# Shaping a nanobody against a bacterial UPF0102 protein

The target was F3059_09285, a bacterial protein of the UPF0102 family, and the binder was a nanobody (VHH).

Target sequence: MADHNELGEKGEEIALQHLEKNGFEILDTNWRFGKDEIDIIARKSDELIIVEVKTRINEYFGDPEEFVSTGKQKRLIKAANAYIEEKDLDLETRFDVIAIILNSKYQKINHIEEAFGPQW

Starting nanobody: EVQLVESGGGLVQPGGSLRLSCAASGFTFSDEVMSWVRQAPGKGLEWIGRIFLKGKTRYNPSLKSLVTISRDNSKNTLYLQMNSLRAEDTATYYCATDYGLFRFIIAMDYWGQGTTVTVSS

Folding the sequences together gives this model.
Amino acid sequence: MADHNELGEKGEEIALQHLEKNGFEILDTNWRFGKDEIDIIARKSDELIIVEVKTRINEYFGDPEEFVSTGKQKRLIKAANAYIEEKDLDLETRFDVIAIILNSKYQKINHIEEAFGPQW
Amino acid sequence: EVQLVESGGGLVQPGGSLRLSCAASGFTFSDEVMSWVRQAPGKGLEWIGRIFLKGKTRYNPSLKSLVTISRDNSKNTLYLQMNSLRAEDTATYYCATDYGLFRFIIAMDYWGQGTTVTVSS
Repeated sequence: MADHNELGEKGEEIALQHLEKNGFEILDTNWRFGKDEIDIIARKSDELIIVEVKTRINEYFGDPEEFVSTGKQKRLIKAANAYIEEKDLDLETRFDVIAIILNSKYQKINHIEEAFGPQW
Repeated sequence: EVQLVESGGGLVQPGGSLRLSCAASGFTFSDEVMSWVRQAPGKGLEWIGRIFLKGKTRYNPSLKSLVTISRDNSKNTLYLQMNSLRAEDTATYYCATDYGLFRFIIAMDYWGQGTTVTVSS
């Protein structure tokens, strides 16, 4: 059986290349806070960008909330605050999703900017 | 149920000092960025500062020299130390859970009921 980690690792590599190509500075990958993990942390134009990568083999993608549950969103917000404190950052924070379809025929990237954030 | 209960307010003379406390319950205090905000009579909300999980602080630049925010995660308690108090520091003081993500914006999830500080001769 092919290793499930290989699909996720390839997805994250594709996301990293996409971000670098589009002018994002990669600060960290797979950054851990307790049980939570931020897939990619990047910076662009005085913004800290927290990126969740989702990789699937077929073209079906639902609404943005289907990529990141409300509970996961709250955990990512907490992890982002921990990162800001550890690195002593003074940046506005943005949460993006990169949805990737990867199979034997093609790859497709859907970068959803500002996919979620706190309500006020 | 999330609860934030401020205490330590009261009457104090100009030039005096006061330490406010905020007792937290109903959530994991050590995982939350916390803030102090005040509201003087007839005025809008004024952000005082925030404290991150392990004690890093950011302050309103106009108040930075007058206040110190600290936390004791083992006691689920947030503190505000105020020194050299002036009449204009008369206000209701609130603690709140802070999203932490945006500079200089009051962006709070849960709020306490407030404690009133009066600075008067």

The site comprised a helical stretch of the target from I77 to E85, the loop from D88 to E92, nearby strand residues including T93 and F95, and the C-terminal loop around P118. Numbering is sequential along each chain and follows no antibody scheme. All structures and binding outcomes here were computed, and none was measured.

## CDR2 and CDR3 at the helix and loops

The first candidate, L53F in CDR2, had higher predicted affinity than the starting design. The start could not be placed reliably on the target, whereas F53 lay against target N81 and A82 and hydrogen-bonded through its backbone to target E85. A flat aromatic ring may cover the surface around the small A82 better than a branched leucine does. This candidate became the current lead.

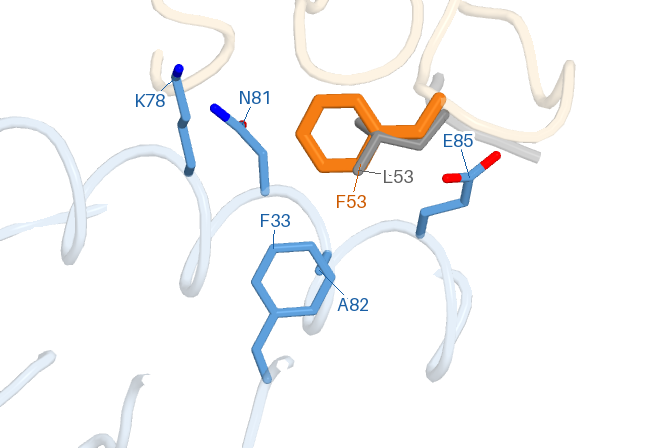
L53F beside target K78, N81, A82 and E85, with the old side chain gray, the new one orange and target residues blue. Only one of the repeated predictions is pictured each time, with dashes for its possible hydrogen bonds; the text counts only contacts that most of the models share.

Relative to the current lead, F102H with R103G in CDR3 was predicted to disfavor complex formation. F102 had rested on target E92 and P118, while R103 had touched target D90 and formed a salt bridge with E92. The candidate had no dependable placement and was set aside. Lost hydrophobic surface, lost charge pairing or both could have been responsible.

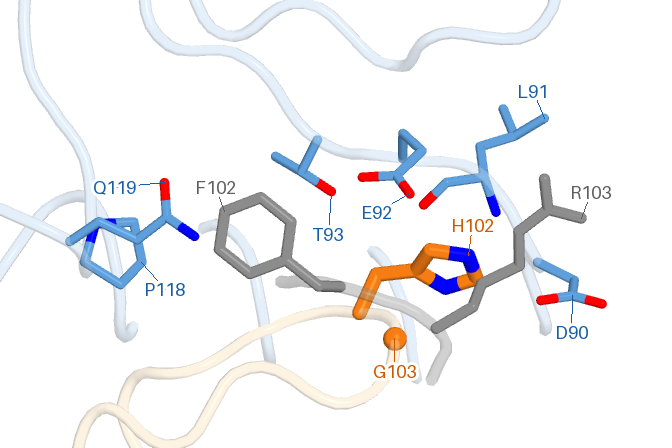
F102H and R103G near target D90, E92 and P118.

The modelled interaction suffered greatly with F53L, K54H and F102I. These replaced the ring on the helix, the CDR2 lysine lying against target E85, and the ring on target E92 and P118. No clear binding mode remained, and the lead was kept. Leucine had already fared worse at position 53, but the other substitutions may have added to the cost.

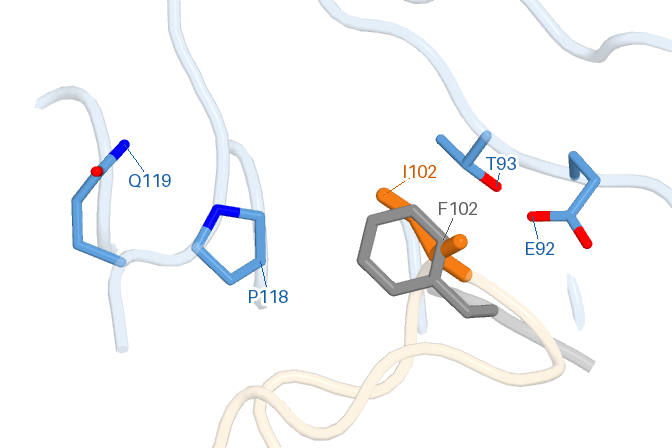
F102I near target E92, T93, P118 and Q119.

Predictions for F53N alone suggested poorer binding. Without the ring over target N81 and A82, the nanobody's position became uncertain. Asparagine is smaller and polar, and probably could not supply the same packing, so F53 stayed.

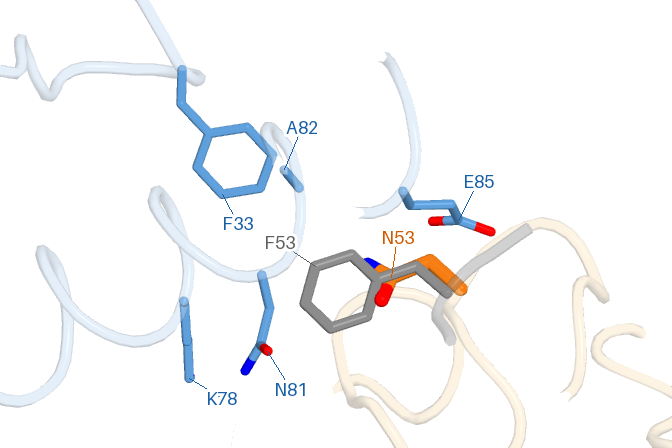
F53N beside target N81, A82 and E85.

Grafting F53L, Y99L and A107G onto the current lead greatly loosened its predicted grip. In CDR3, Y99 had touched target P118 and made a backbone hydrogen bond to target N81, while A107 had no lasting partner. The candidate gave no reliable complex and was dropped. Loss of F53 was again a plausible cause, though not an isolated one.

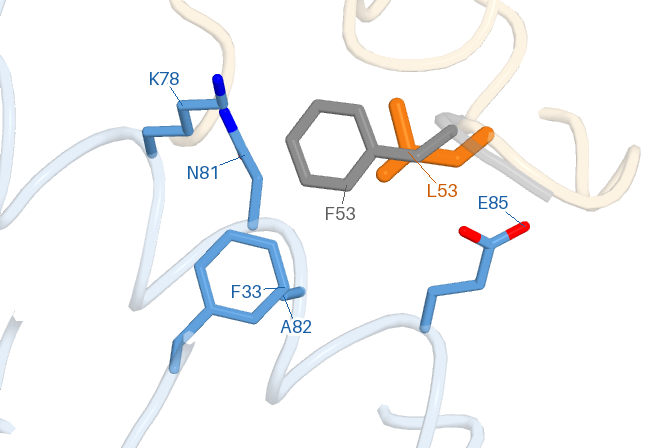
F53L beside target N81, A82 and E85.

## The CDR2 turn and the interface rim

The candidate carrying G55T in CDR2 and I106G in CDR3 had higher predicted affinity and became the current lead. T55 kept glycine's backbone hydrogen bond to target E85, and position 106 made no steady contact before or after. The differences lay elsewhere: binder K56 gained packing against target I84 and D88 and a hydrogen bond to the backbone of L89. Salt bridges from binder E32 to target K78 and from binder R58 to target D88 disappeared. The loops may have settled differently, but neither substitution could be credited alone.

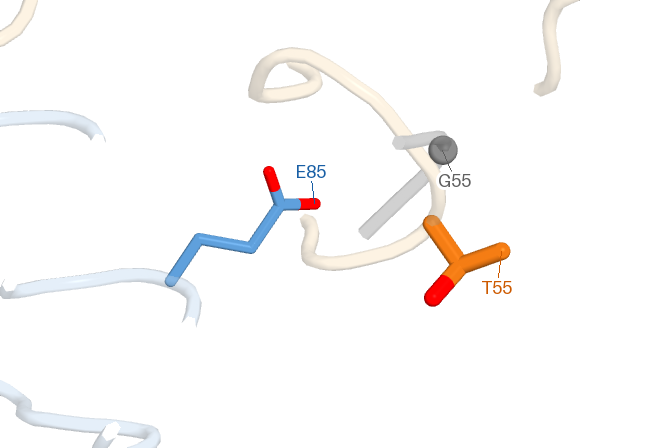
G55T beside target E85.

Relative to that lead, E32Y in CDR1 with K54R in CDR2 seemed in the model to favor complex formation, and both were carried forward. Neither residue at position 32 engaged the target steadily, and R54 preserved lysine's packing and backbone hydrogen bond with target E85. Binder L101 gained contact with target I77, while binder R58 lost a salt bridge to target D90 and binder F102 left target E92. These contacts did not clearly explain the gain.

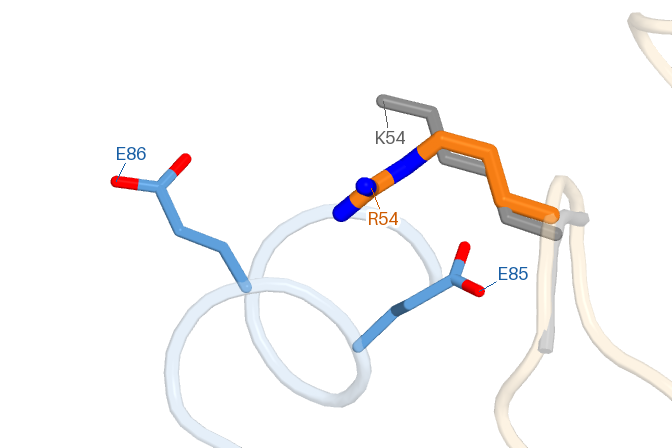
K54R beside target E85 and E86.

The computed interaction benefited from Y99I, F104A and A107Y, all in CDR3, and this candidate became the current lead. I99 retained the backbone hydrogen bond to target N81 and the packing on P118, but gave up tyrosine's contact with target W120. Position 104 went from grazing target W120 to grazing E92, and position 107 moved from target W120 to Q119. Binder L101 lost its contact with target I77. Redistributing bulk may have fitted CDR3 better to the target's C-terminal loop, although the individual effects were not separated.

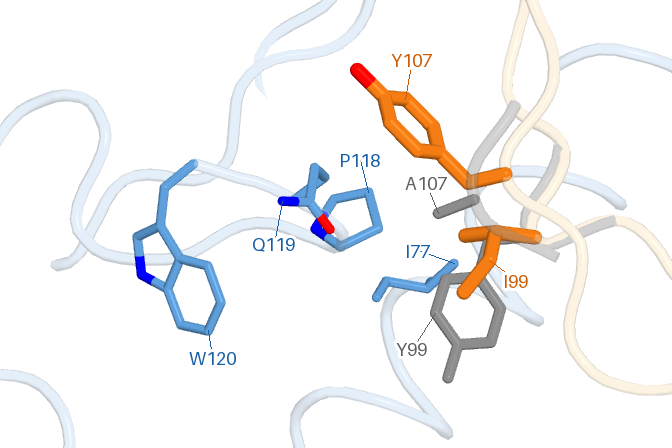
Y99I and A107Y near target I77, P118, Q119 and W120.

## Side chains over the helix and strands

Predictions for F53S with F102H suggested much poorer binding. In the current lead, F53 covered target N81 and A82, and F102 now lay on target D90 and L91. With more polar residues at both positions, no convincing complex emerged, plausibly because two hydrophobic contacts were weakened at once. Both phenylalanines were retained.

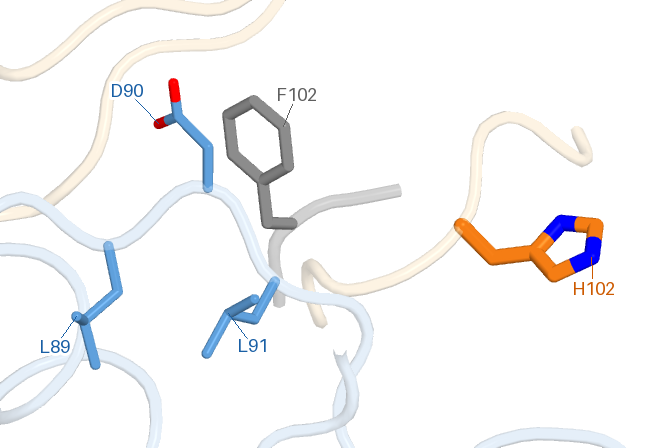
F102H near target L89, D90 and L91, with the candidate superimposed on the lead's pose.

Introducing F52V and T55S into CDR2 greatly loosened the predicted grip, and neither was kept. F52 had spanned target N81, I84 and E85, and T55 had bonded to E85 through its backbone, but the candidate could not be positioned with confidence. Serine can offer the same backbone bond, so valine's shorter reach was the likelier cause.

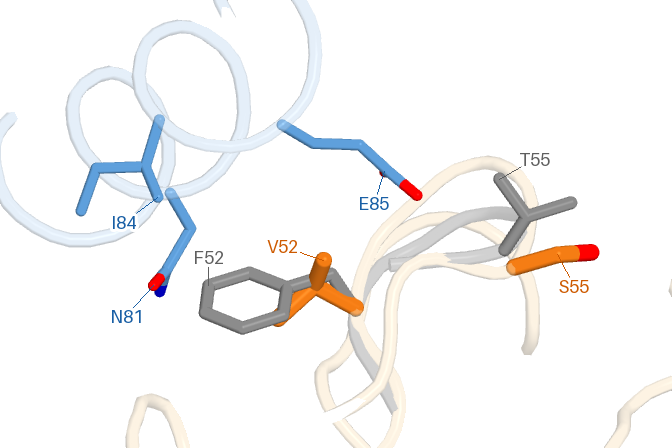
F52V and T55S near target N81, I84 and E85, with the candidate superimposed on the lead's pose.

The candidate with L101F and F102R in CDR3 had far lower predicted affinity than the current lead, which was retained. L101 had nestled among target I84, T93, F95 and P118, its backbone bonded to N81, while F102 had covered target D90 and L91. No dependable arrangement remained. A ring may have crowded the largely hydrophobic patch, and arginine may have replaced F102 poorly despite the acidic residues nearby.

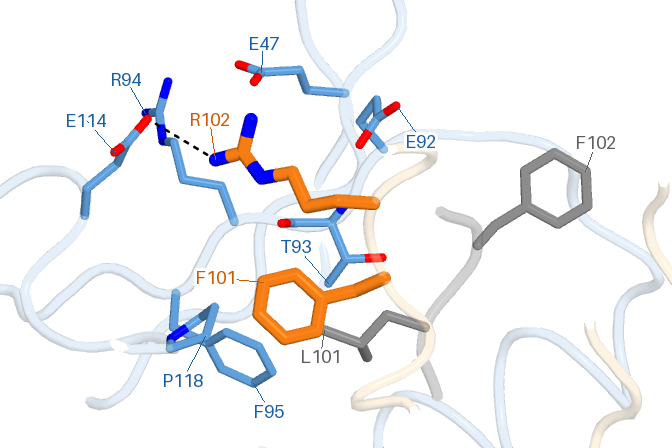
L101F and F102R near target E92, T93, F95 and P118.

Relative to the current lead, R54H, I99Y and L101Y were together predicted to disfavor complex formation strongly. R54 had engaged target E85, and I99 and L101 had both contacted target N81 and P118. The candidate lacked a trustworthy placement and was discarded. Earlier leads had accommodated Y99, so suspicion fell more on the larger, more polar residue at 101 or the histidine at 54.

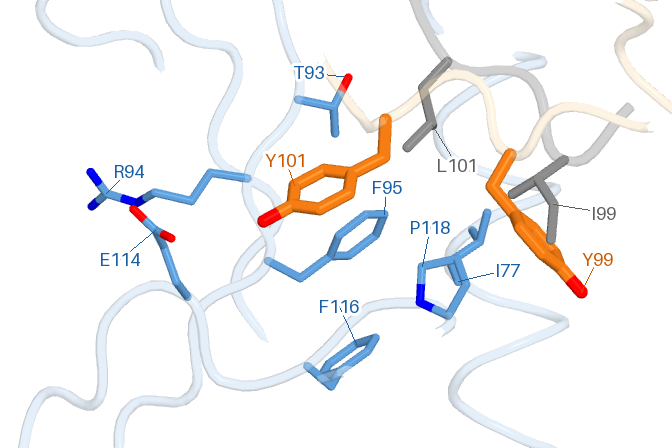
L101Y and I99Y near target I77, T93, F95 and P118.

## CDR1 along the helix

The modelled interaction suffered greatly with D31N and V33T in CDR1. D31 had packed against target K78 and formed a salt bridge with it, and V33 had touched target N81. Although both substitutions roughly preserved shape, the binding mode became uncertain. Removing the charge at 31, replacing a methyl with a hydroxyl at 33, or both could account for this. The lead was unchanged.

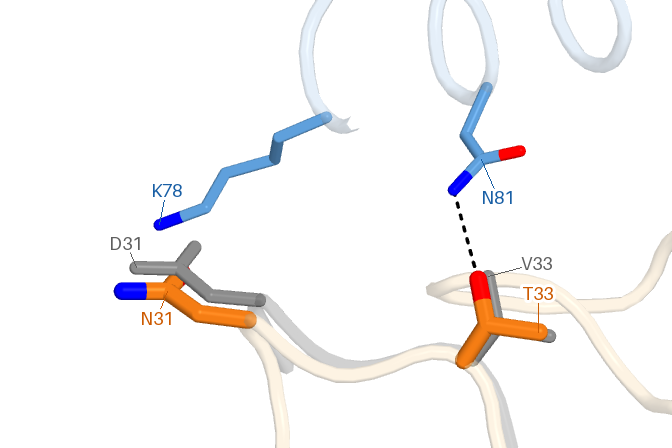
D31N and V33T beside target K78 and N81.

## The central patch and the C-terminal loop

Predictions for L101F with Y107A suggested much poorer binding, and the pair was rejected. F101 still reached target I84, T93, F95 and P118 and added packing on I77 and N81, but its backbone hydrogen bond to N81 was gone. The nanobody shifted, binder F102 lost target D90, and A107 only brushed target W120 where Y107 had rested on Q119. The extra packing apparently did not offset these losses, though either substitution could have driven the result.

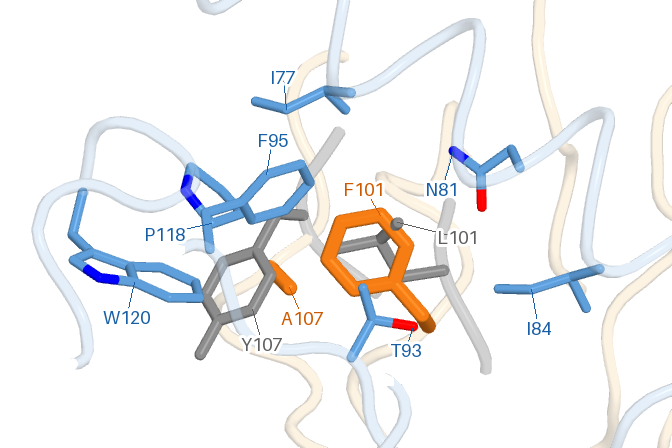
L101F and Y107A near target N81, I84, F95, P118 and W120.

Grafting F53R and Y107A onto the current lead greatly loosened its predicted grip. R53 kept the backbone hydrogen bond to target E85 and added packing and a salt bridge there, but left N81 and A82. A107 touched target P118 in place of Q119. Binder I99 gained target I77, yet binder D31 and F52 lost packing on target K78 and N81, respectively, and binder K56 lost its backbone bond to E85. A salt bridge seemed a poor exchange for the ring, although Y107A may have shared the blame. The lead was kept.

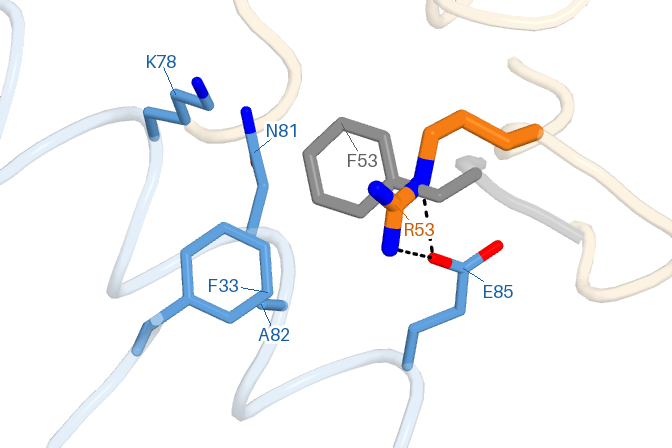
F53R beside target K78, N81, A82 and E85.

## The assembled interface

The best design carried E32Y, L53F, K54R, G55T, Y99I, F104A, I106G and A107Y. Its predicted binding was far better than that of the start, and its interface was modelled with moderate confidence.

Final nanobody: EVQLVESGGGLVQPGGSLRLSCAASGFTFSDYVMSWVRQAPGKGLEWIGRIFFRTKTRYNPSLKSLVTISRDNSKNTLYLQMNSLRAEDTATYYCATDIGLFRAIGYMDYWGQGTTVTVSS

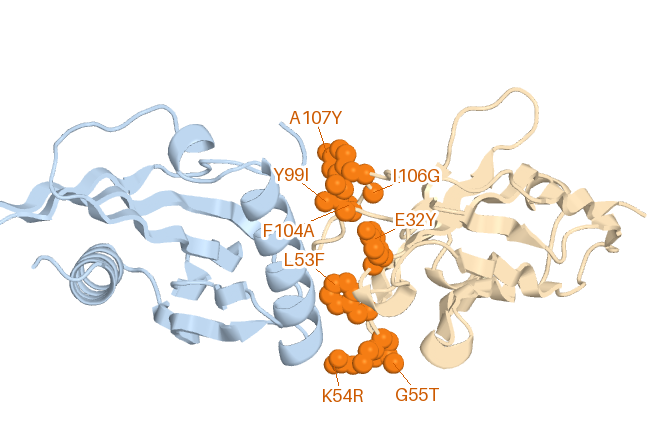
The whole final complex, with the target pale blue, the binder pale orange and side chains that differ from the start as orange spheres.

The predictions favored a binder that covered the target helix with phenylalanines at 52 and 53 while the backbone of residues 53 to 56 hydrogen-bonded to target E85. Complementary charges flanked this center, with binder D31 facing target K78 and binder K56 facing target D88 and D90, and the small hydrophobic V33 rested on target N81. In CDR3, the favored arrangement had aliphatic I99 and L101 bonding through their backbones to target N81, with L101 on the hydrophobic patch, and aromatic F102 and Y107 on the target's loops.

The clearest preference was for phenylalanine over leucine or asparagine at 53, the only position varied alone. Combined substitutions also argued against serine or arginine there, a smaller residue at 52, aromatic bulk at 101, replacement of F102, a return to alanine at 107, and neutral polar residues at 31 and 33.